Substitutions in an antibody Fv directed at a bleomycin resistance protein

The target was a bleomycin resistance protein from Bacteroidota, or possibly one domain of it: MLTAVNPKLPMRKAAITKRYYIEQLGFSLLSDYGKYLIFGKDEVEIHFFEFKDLDPHENYGQVYLRTDDIDGLYQSFLSSGVAIHPSAPLQTKPWGQREFSLLDPDYNLLTFGQAVV

The starting binder was an antibody Fv with heavy and light variable domains: VH: DVQLQESGPSLVKPSQTLSLTCSVTGDSISSGRWSWIRKFPGNRLEYMGYVSDDDETGYNPSLKSRISITRDTSKNQYYLDLNSVTTEDTATYYCANNNQEYWGQGTLVTVSA VL: DIVLTQSPATLSVTPGNSVSLSCRASQSVLSLIHWYQQKSHESPRLLIKYSNERESGIPSRFRGRGRGTRFRLSINSVETEDFGMYFCQQVLEDLYTFGGGTKLEIK

The predicted pose of the binder on its target:
Amino acid sequence: MLTAVNPKLPMRKAAITKRYYIEQLGFSLLSDYGKYLIFGKDEVEIHFFEFKDLDPHENYGQVYLRTDDIDGLYQSFLSSGVAIHPSAPLQTKPWGQREFSLLDPDYNLLTFGQAVV
Amino acid sequence: DVQLQESGPSLVKPSQTLSLTCSVTGDSISSGRWSWIRKFPGNRLEYMGYVSDDDETGYNPSLKSRISITRDTSKNQYYLDLNSVTTEDTATYYCANNNQEYWGQGTLVTVSA
Amino acid sequence: DIVLTQSPATLSVTPGNSVSLSCRASQSVLSLIHWYQQKSHESPRLLIKYSNERESGIPSRFRGRGRGTRFRLSINSVETEDFGMYFCQQVLEDLYTFGGGTKLEIK
């Protein structure tokens, strides 16, 4: 029986990822193995592996994060100075999800969503 | 439980190379960051450097090219070599795991003629 | 290079009283500060990680706080076994750095 899944995303420099995820997105650093980081926020865990030579424009790293309060999360991110992806502002989509997206420093795409009741 | 233990000479002559071994049990050194730290007379701690995955290293700039940290994952040991020592390198040397949760007991190395 | 400045260098206290130790960073280290205790003839012992997370087995009288550039370690009702050296360490950058230490001694 599978019990969980955790995204593994590339990062070019651990200190940059630490600053962004902790300071801007409000994650906590759970483990630091040097070339591998584990961040947590609420019940979500995201892992990062070092890829110094990553070309951000060729990065297909993506995650979809579900939330029970997307409007609150969105406002919290705006208050922290988070840049929202200009093509993915907070909107209700035809498929019944209220969503927004952002790019992290390595151009990983994070999409946040909440089902419209 | 993770245990680390330093071993090597307690006395080294100036201009020689100081060589220490850290033996690790209870965890594998094949992943993560494994560190050397020293404490000088006068209670100052200095982070010397580390060896990590793929034998990648990071060294304190104050030690420049004098320092080398290597590992042997088959023996679960990692090593410190400090070249061209002077009396100012007299210190207690510690090895420590990732996040410095566990430290060796330390070994005093005196550099004296 | 991130420099950590600890103050005071020495702090004298009567057991039962409370103390607060300071650590200041030359630039923001977020919440990525660890605190260590080192007693005579012992190895450093990790007390607090990430500014405020007590390690397993550390008494609740030890409390860490702070973010950015200013951090404190509080010890409520100091006990005789608490005397020794206390160090802060930044763990934001890969080449960690330690503060100069605060010696806690009996008054």

The site comprised a helical patch (target Ala15, Lys18, Arg19, Ile22 and Glu23), strand residues (Leu29, Asp32 and Glu50) and loop residues (Lys13, Tyr33, Gly34, Lys35 and Lys52). At the start, the light chain covered the helix and target Leu29, while the heavy chain met the region around target Asp32 and Lys35. Numbering is sequential along each chain and follows no antibody scheme.

All structures and binding effects described here were computed, and none was measured. Each step was compared with the parent sequence, meaning the best design up to that point.

1. Glutamine in place of heavy Glu56, with tyrosine in place of heavy Asn99, left predicted binding about the same. In CDR-H2, the glutamine still lay against target Lys35 but gave up salt bridges to Lys35 and Lys52, along with a close approach to the like-charged target Glu50. In CDR-H3, where asparagine had only grazed target Asp32, the tyrosine hydrogen-bonded to that residue's backbone and to target Ser31. Heavy Arg33 and Tyr50 gained contacts while heavy Asp53 and Asp54 lost theirs, so gains and losses may have cancelled. The parent sequence was retained.

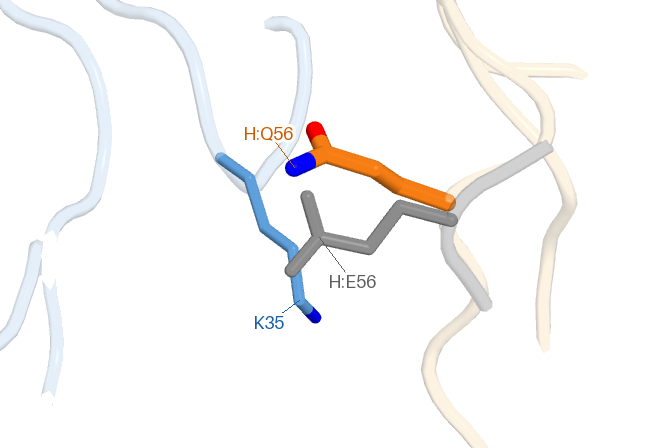
Glutamine in place of heavy Glu56 near target Lys35, with the old binder overlaid on the new pose (old side chain gray, new orange, target blue). Only one of the repeated predictions is pictured each time, with dashes for its possible hydrogen bonds; a bond that most other predictions lack is treated as absent in the text.

2. Phenylalanine in place of both light Leu32 and light Tyr50 was computed to be strongly unfavorable. The CDR-L1 leucine had rested against target Lys18, Ile22 and Leu29, and the CDR-L2 tyrosine against Leu29. The variant could not be placed reliably, so the effects of added bulk and a missing hydroxyl could not be separated.

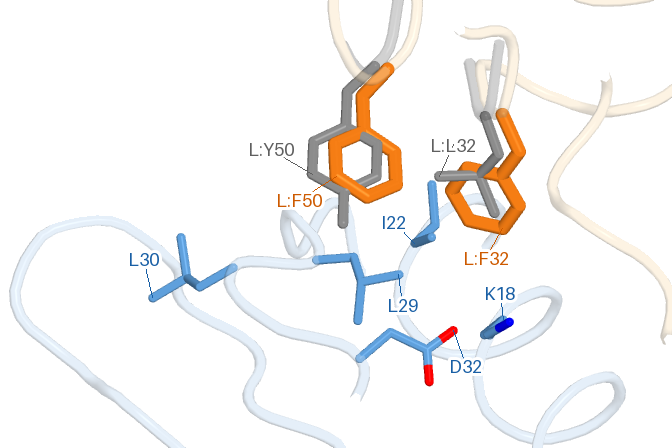
Phenylalanine in place of light Leu32 and Tyr50, overlaid on the earlier pose near target Lys18, Ile22 and Leu29.

3. With glutamine in place of heavy Glu56 and tyrosine in place of light Val91, predicted binding was weaker. The valine, in CDR-L3, had hydrogen-bonded to target Lys18 through its backbone. A larger ring might have disturbed that loop while the glutamine removed a charge, but no dependable structure emerged to support either explanation.

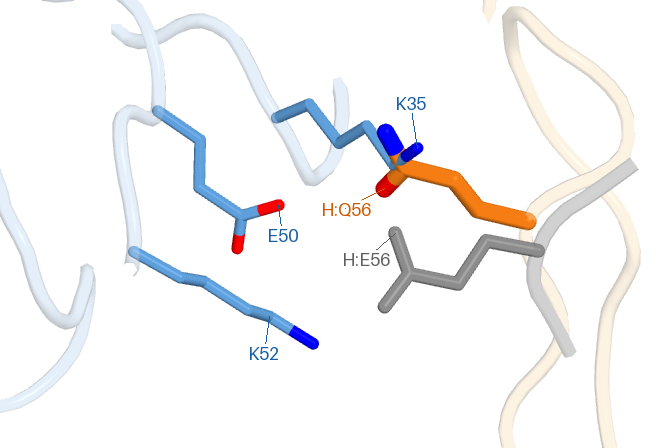
Glutamine in place of heavy Glu56, overlaid on the earlier pose near target Lys35, Glu50 and Lys52.

4. Glutamine in place of heavy Glu56, now with tyrosine in place of light Leu30, lowered predicted affinity. The CDR-L1 leucine had lain across target Arg19, Ile22 and Glu23. Tyrosine may have been too large for this helical surface, although the pose was uncertain and neither substitution was isolated.

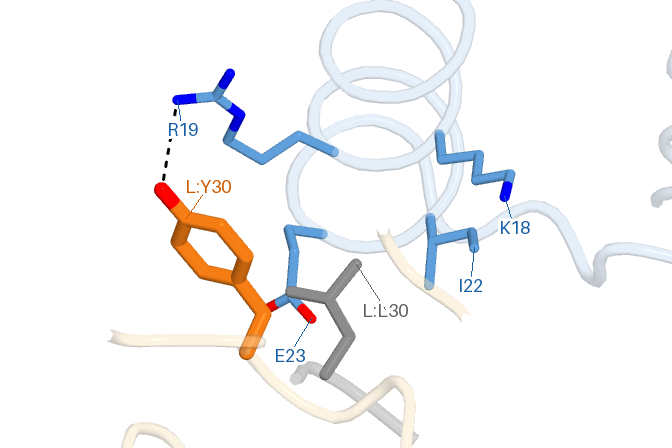
Tyrosine in place of light Leu30, with target Lys18, Arg19, Ile22 and Glu23.

5. Valine in place of light Leu30 made predicted binding stronger. It kept the contacts with target Arg19 and Ile22 but did not reach Glu23 in this model, and light Leu92 shifted from target Arg19 to Ala15. The shorter hydrophobic side chain may have let the light chain settle better on the helix. This variant became the parent sequence.

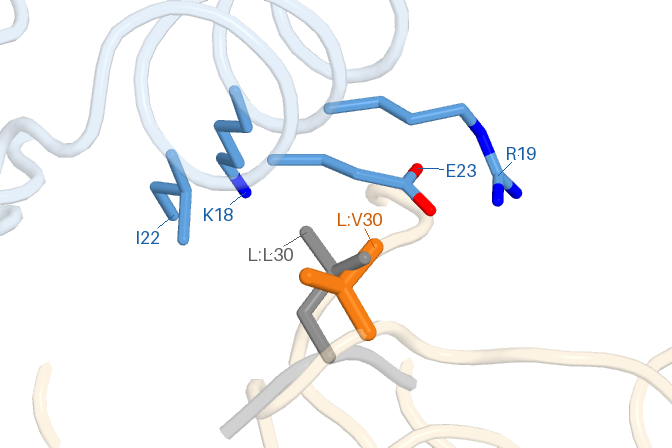
Valine in place of light Leu30, with target Lys18, Arg19, Ile22 and Glu23.

6. Aspartate in place of heavy Glu56 was computed to be favorable and was carried forward. Like glutamate, it lay against target Lys35, formed salt bridges with Lys35 and Lys52, and sat near target Glu50. The unchanged contacts did not explain the gain, though a shorter acid has less flexibility to lose on binding.

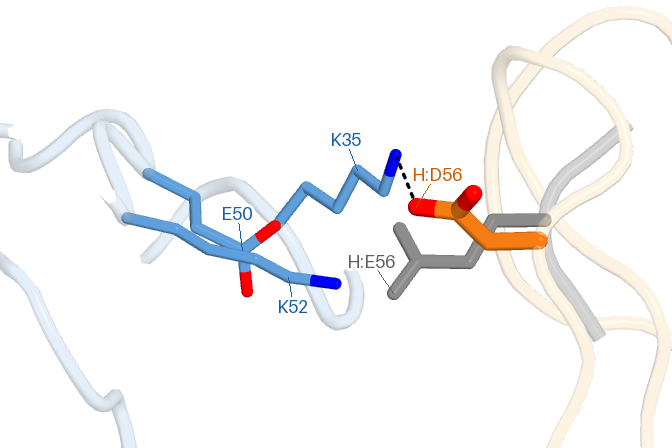
Aspartate in place of heavy Glu56, with target Lys35, Glu50 and Lys52.

7. A variant with glutamate in place of heavy Asp53 and aspartate in place of heavy Asn98 was far less likely to bind, by the model. Heavy Asp53 in CDR-H2 had made a backbone hydrogen bond to target Lys35. Heavy Asn98 in CDR-H3 had bonded to the backbone of target Asp32 and touched Tyr33. Aspartate there would remove a hydrogen-bond donor and bring two acids together, but without a reliable pose this remained conjecture.

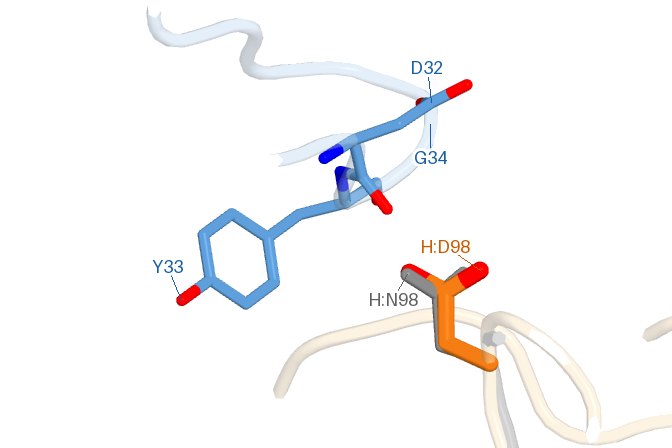
Aspartate in place of heavy Asn98, overlaid on the earlier pose near target Asp32, Tyr33 and Gly34.

8. Aspartate in place of heavy Gly32, together with serine in place of heavy Asn99, gave higher predicted affinity. The new CDR-H1 side chain rested against target Tyr33, which glycine had scarcely reached. The serine made no lasting contact, whereas asparagine had brushed target Asp32, and heavy Asn98 lost its contact with Tyr33. The added packing may have helped, but neither substitution was tested alone. Both entered the parent sequence.

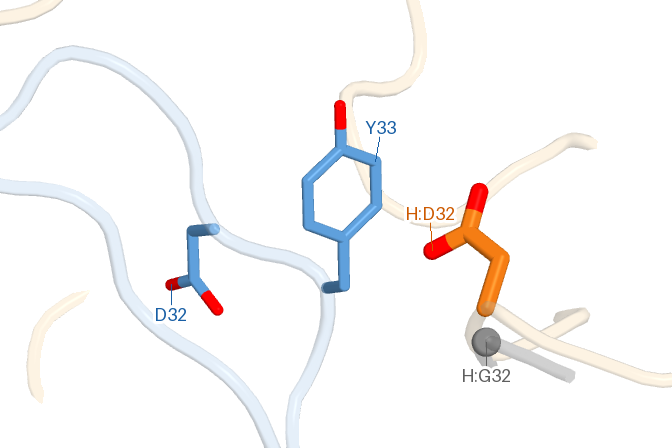
Aspartate in place of heavy Gly32, with target Asp32 and Tyr33.

9. With glutamate in place of heavy Asp32 and phenylalanine in place of light Leu32, predicted binding was much weaker. The longer acid lost its hold on target Tyr33. The leucine by now touched only target Lys18 and Ile22, and phenylalanine added Leu29, so wider contact on the light side did not rescue the pair.

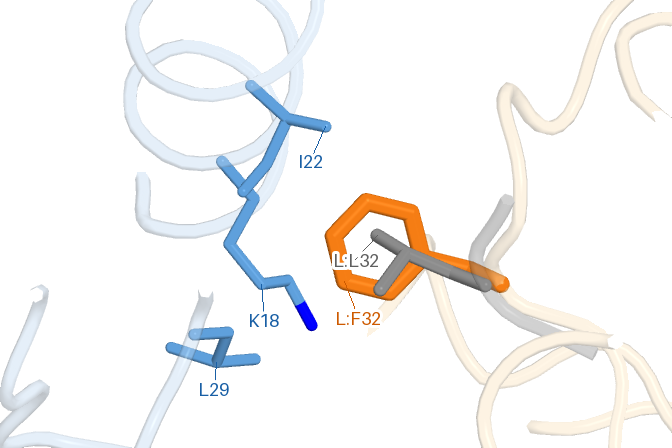
Phenylalanine in place of light Leu32, with target Lys18, Ile22 and Leu29.

10. Arginine in place of light Tyr96 was computed to be unfavorable. The CDR-L3 tyrosine had made marginal contact with target Asp32, but arginine formed no salt bridge with that acid and found no other stable partner. Light Gln27 gained a hydrogen bond to target Arg19. An unpaired charge, or the loss of a ring supporting the loops, may have outweighed it.

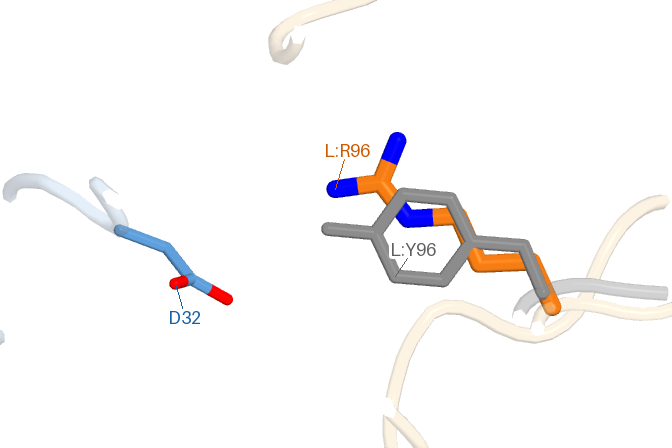
Arginine in place of light Tyr96, with target Asp32.

11. Lysine in place of light Glu93 lowered predicted affinity. This CDR-L3 glutamate, originally paired with target Arg19, only skimmed target Lys13 and Ala15 in the parent sequence. Lysine kept just the faint Ala15 contact, and heavy Asp56 lost its salt bridge to target Lys52. A positive charge probably suited this largely basic patch poorly.

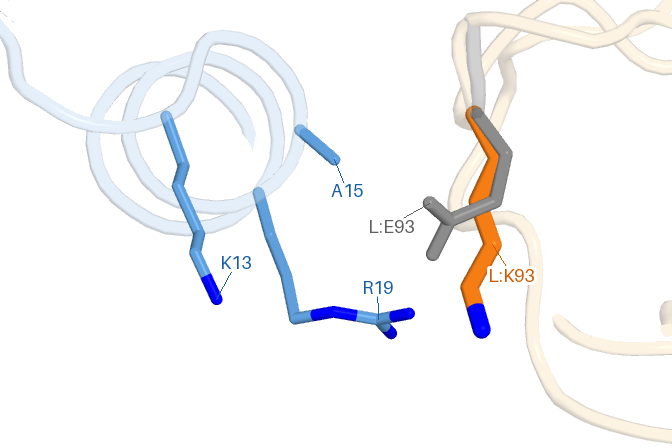
Lysine in place of light Glu93, with target Lys13, Ala15 and Arg19.

12. Glutamine in place of heavy Asp56 left the Fv less likely to bind, by the model. It still touched target Lys35, but the salt bridges to Lys35 and Lys52 were gone. This single change suggested that the bridges were worth more than relief from repulsion by target Glu50, and that the accompanying tyrosine may have offset a similar loss in step 1.

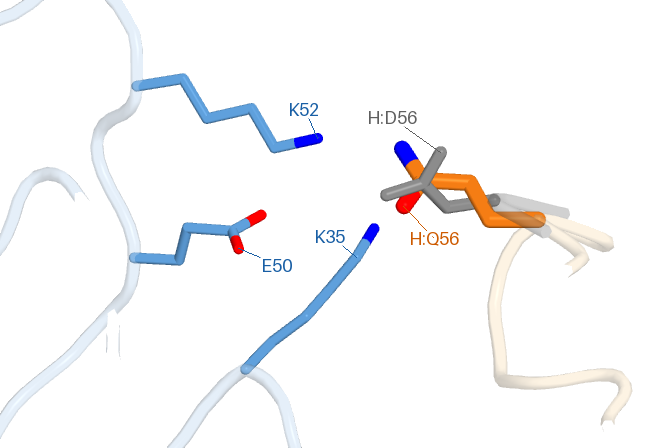
Glutamine in place of heavy Asp56, with target Lys35, Glu50 and Lys52.

13. With threonine in place of light Leu32, predicted binding was weaker. Leucine had fitted against target Lys18 and Ile22, whereas threonine hardly reached Ile22. The smaller, more polar side chain apparently left this nonpolar surface poorly covered.

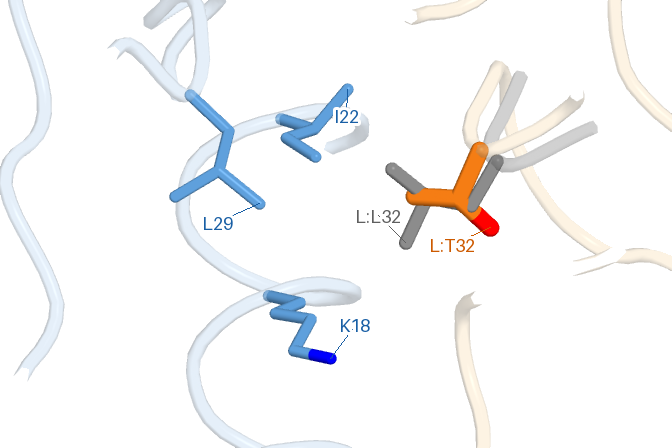
Threonine in place of light Leu32, with target Lys18, Ile22 and Leu29.

14. Phenylalanine in place of light Leu32, this time alone, gave much lower predicted affinity. The ring kept the contacts with target Lys18 and Ile22 and added Leu29, so the contacts did not account for the loss, and a poor match of shape was one possibility. This substitution could have been enough to explain steps 2 and 9.

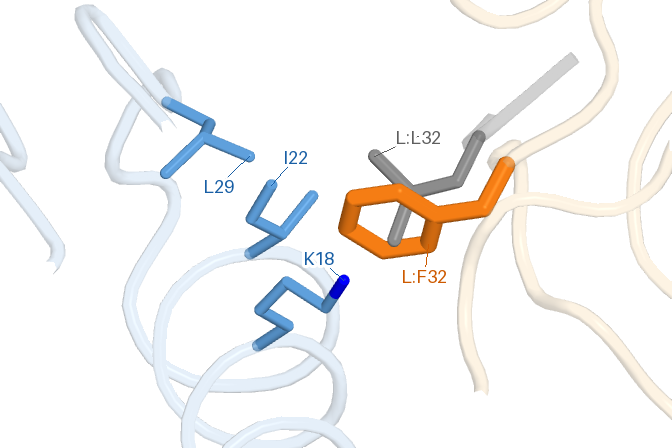
Phenylalanine in place of light Leu32, beside target Lys18, Ile22 and Leu29.

15. Asparagine in place of heavy Asp56, combined with glycine in place of light Ser31, was computed to be highly unfavorable. The neutral amide lost both salt bridges and kept only a glancing contact with target Lys35. Glycine gave up the serine's slight contact with target Ile22, although light Leu32 regained target Leu29. The lost charge probably contributed, as in step 12, and glycine may also have loosened CDR-L1.

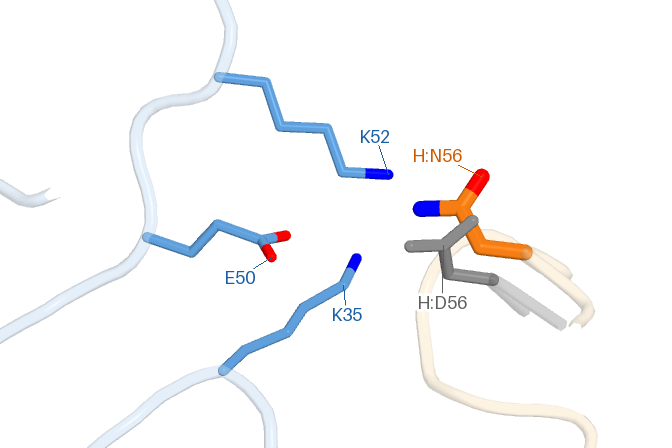
Asparagine in place of heavy Asp56, with target Lys35, Glu50 and Lys52.

16. Threonine in place of light Tyr50 and arginine in place of light Leu92 made predicted binding far weaker. The tyrosine had covered target Leu29, while the CDR-L3 leucine had lain against target Ala15, Lys18 and Arg19, with a backbone hydrogen bond to Lys18. No trustworthy pose was obtained. Lost packing and repulsion between arginine and the basic helix were both plausible causes.

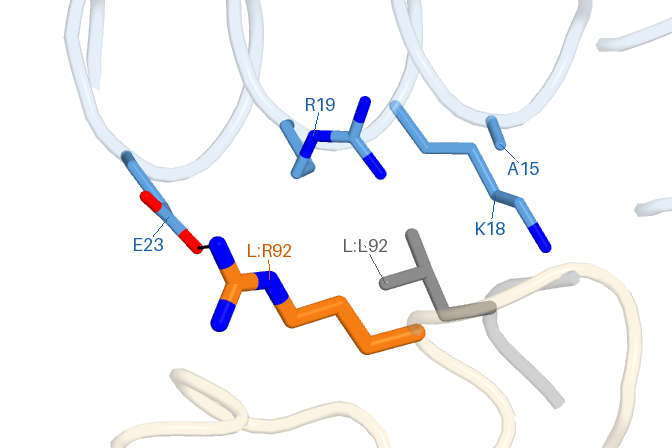
Arginine in place of light Leu92, with target Ala15, Lys18, Arg19 and Glu23.

17. Glutamine in place of heavy Arg33 and valine in place of heavy Asp53 gave higher predicted affinity. In CDR-H1, glutamine preserved the contact with target Gly34. In CDR-H2, valine sat against target Lys35, which aspartate by then only brushed. Heavy Ser52 also met Lys35, and heavy Asn98 gained a hydrogen bond to target Asp32. Better packing along the lysine or removal of a nearby positive charge may have helped, but the two were not separated. Both substitutions were kept.

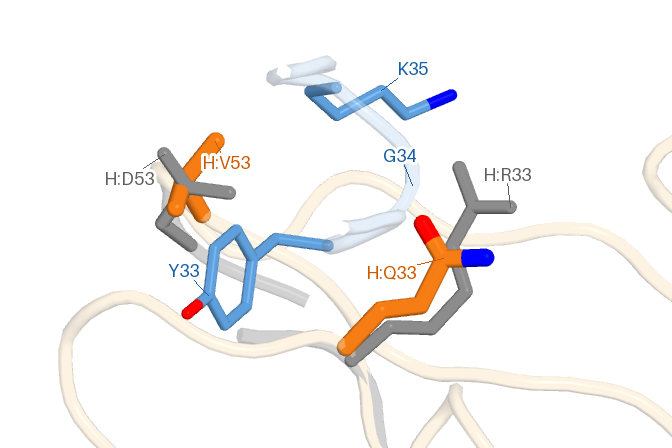
Glutamine in place of heavy Arg33 and valine in place of heavy Asp53, with target Tyr33, Gly34 and Lys35.

The design from step 17 was the best overall: VH: DVQLQESGPSLVKPSQTLSLTCSVTGDSISSDQWSWIRKFPGNRLEYMGYVSVDDDTGYNPSLKSRISITRDTSKNQYYLDLNSVTTEDTATYYCANNSQEYWGQGTLVTVSA VL: DIVLTQSPATLSVTPGNSVSLSCRASQSVVSLIHWYQQKSHESPRLLIKYSNERESGIPSRFRGRGRGTRFRLSINSVETEDFGMYFCQQVLEDLYTFGGGTKLEIK

It differed from the start by carrying light Val30 and heavy Asp32, Gln33, Val53, Asp56 and Ser99. Its predicted binding was far stronger, and its interface was modelled with confidence.

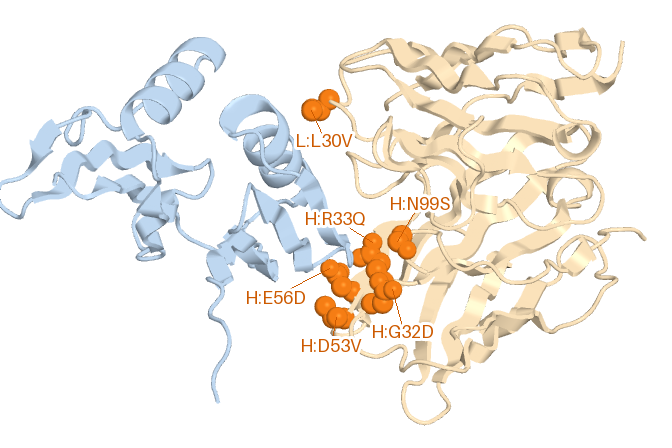
The whole final complex, with the target pale blue, the binder pale orange and side chains that differ from the start as orange spheres.

On the target helix, the predictions favored aliphatic side chains of well-matched size: light Val30 on target Arg19, Ile22 and Glu23, light Leu32 on Lys18 and Ile22, and light Leu92 on Ala15 and Arg19. The backbones of light Val91 and Leu92 bonded to target Lys18, and that of light Ser28 to Arg19, while light Tyr50 covered target Leu29. Light position 32 was especially selective, preferring leucine to both threonine and phenylalanine.

On the heavy side, the predictions favored a short acid at position 56 to pair with target Lys35 and Lys52. Heavy Tyr50, Ser52 and Val53 also engaged Lys35, heavy Asp32 and Gln33 covered target Tyr33 and Gly34, and the amide of heavy Asn98 bonded to target Asp32. The evidence for heavy positions 32, 33, 53 and 98 came only from paired substitutions.

The predictions argued against neutralizing heavy position 56, adding positive charge to CDR-L3, and replacing the helix-facing aliphatic residues with aromatic rings, most clearly at light position 32, where a ring touched more of the target yet lowered predicted affinity.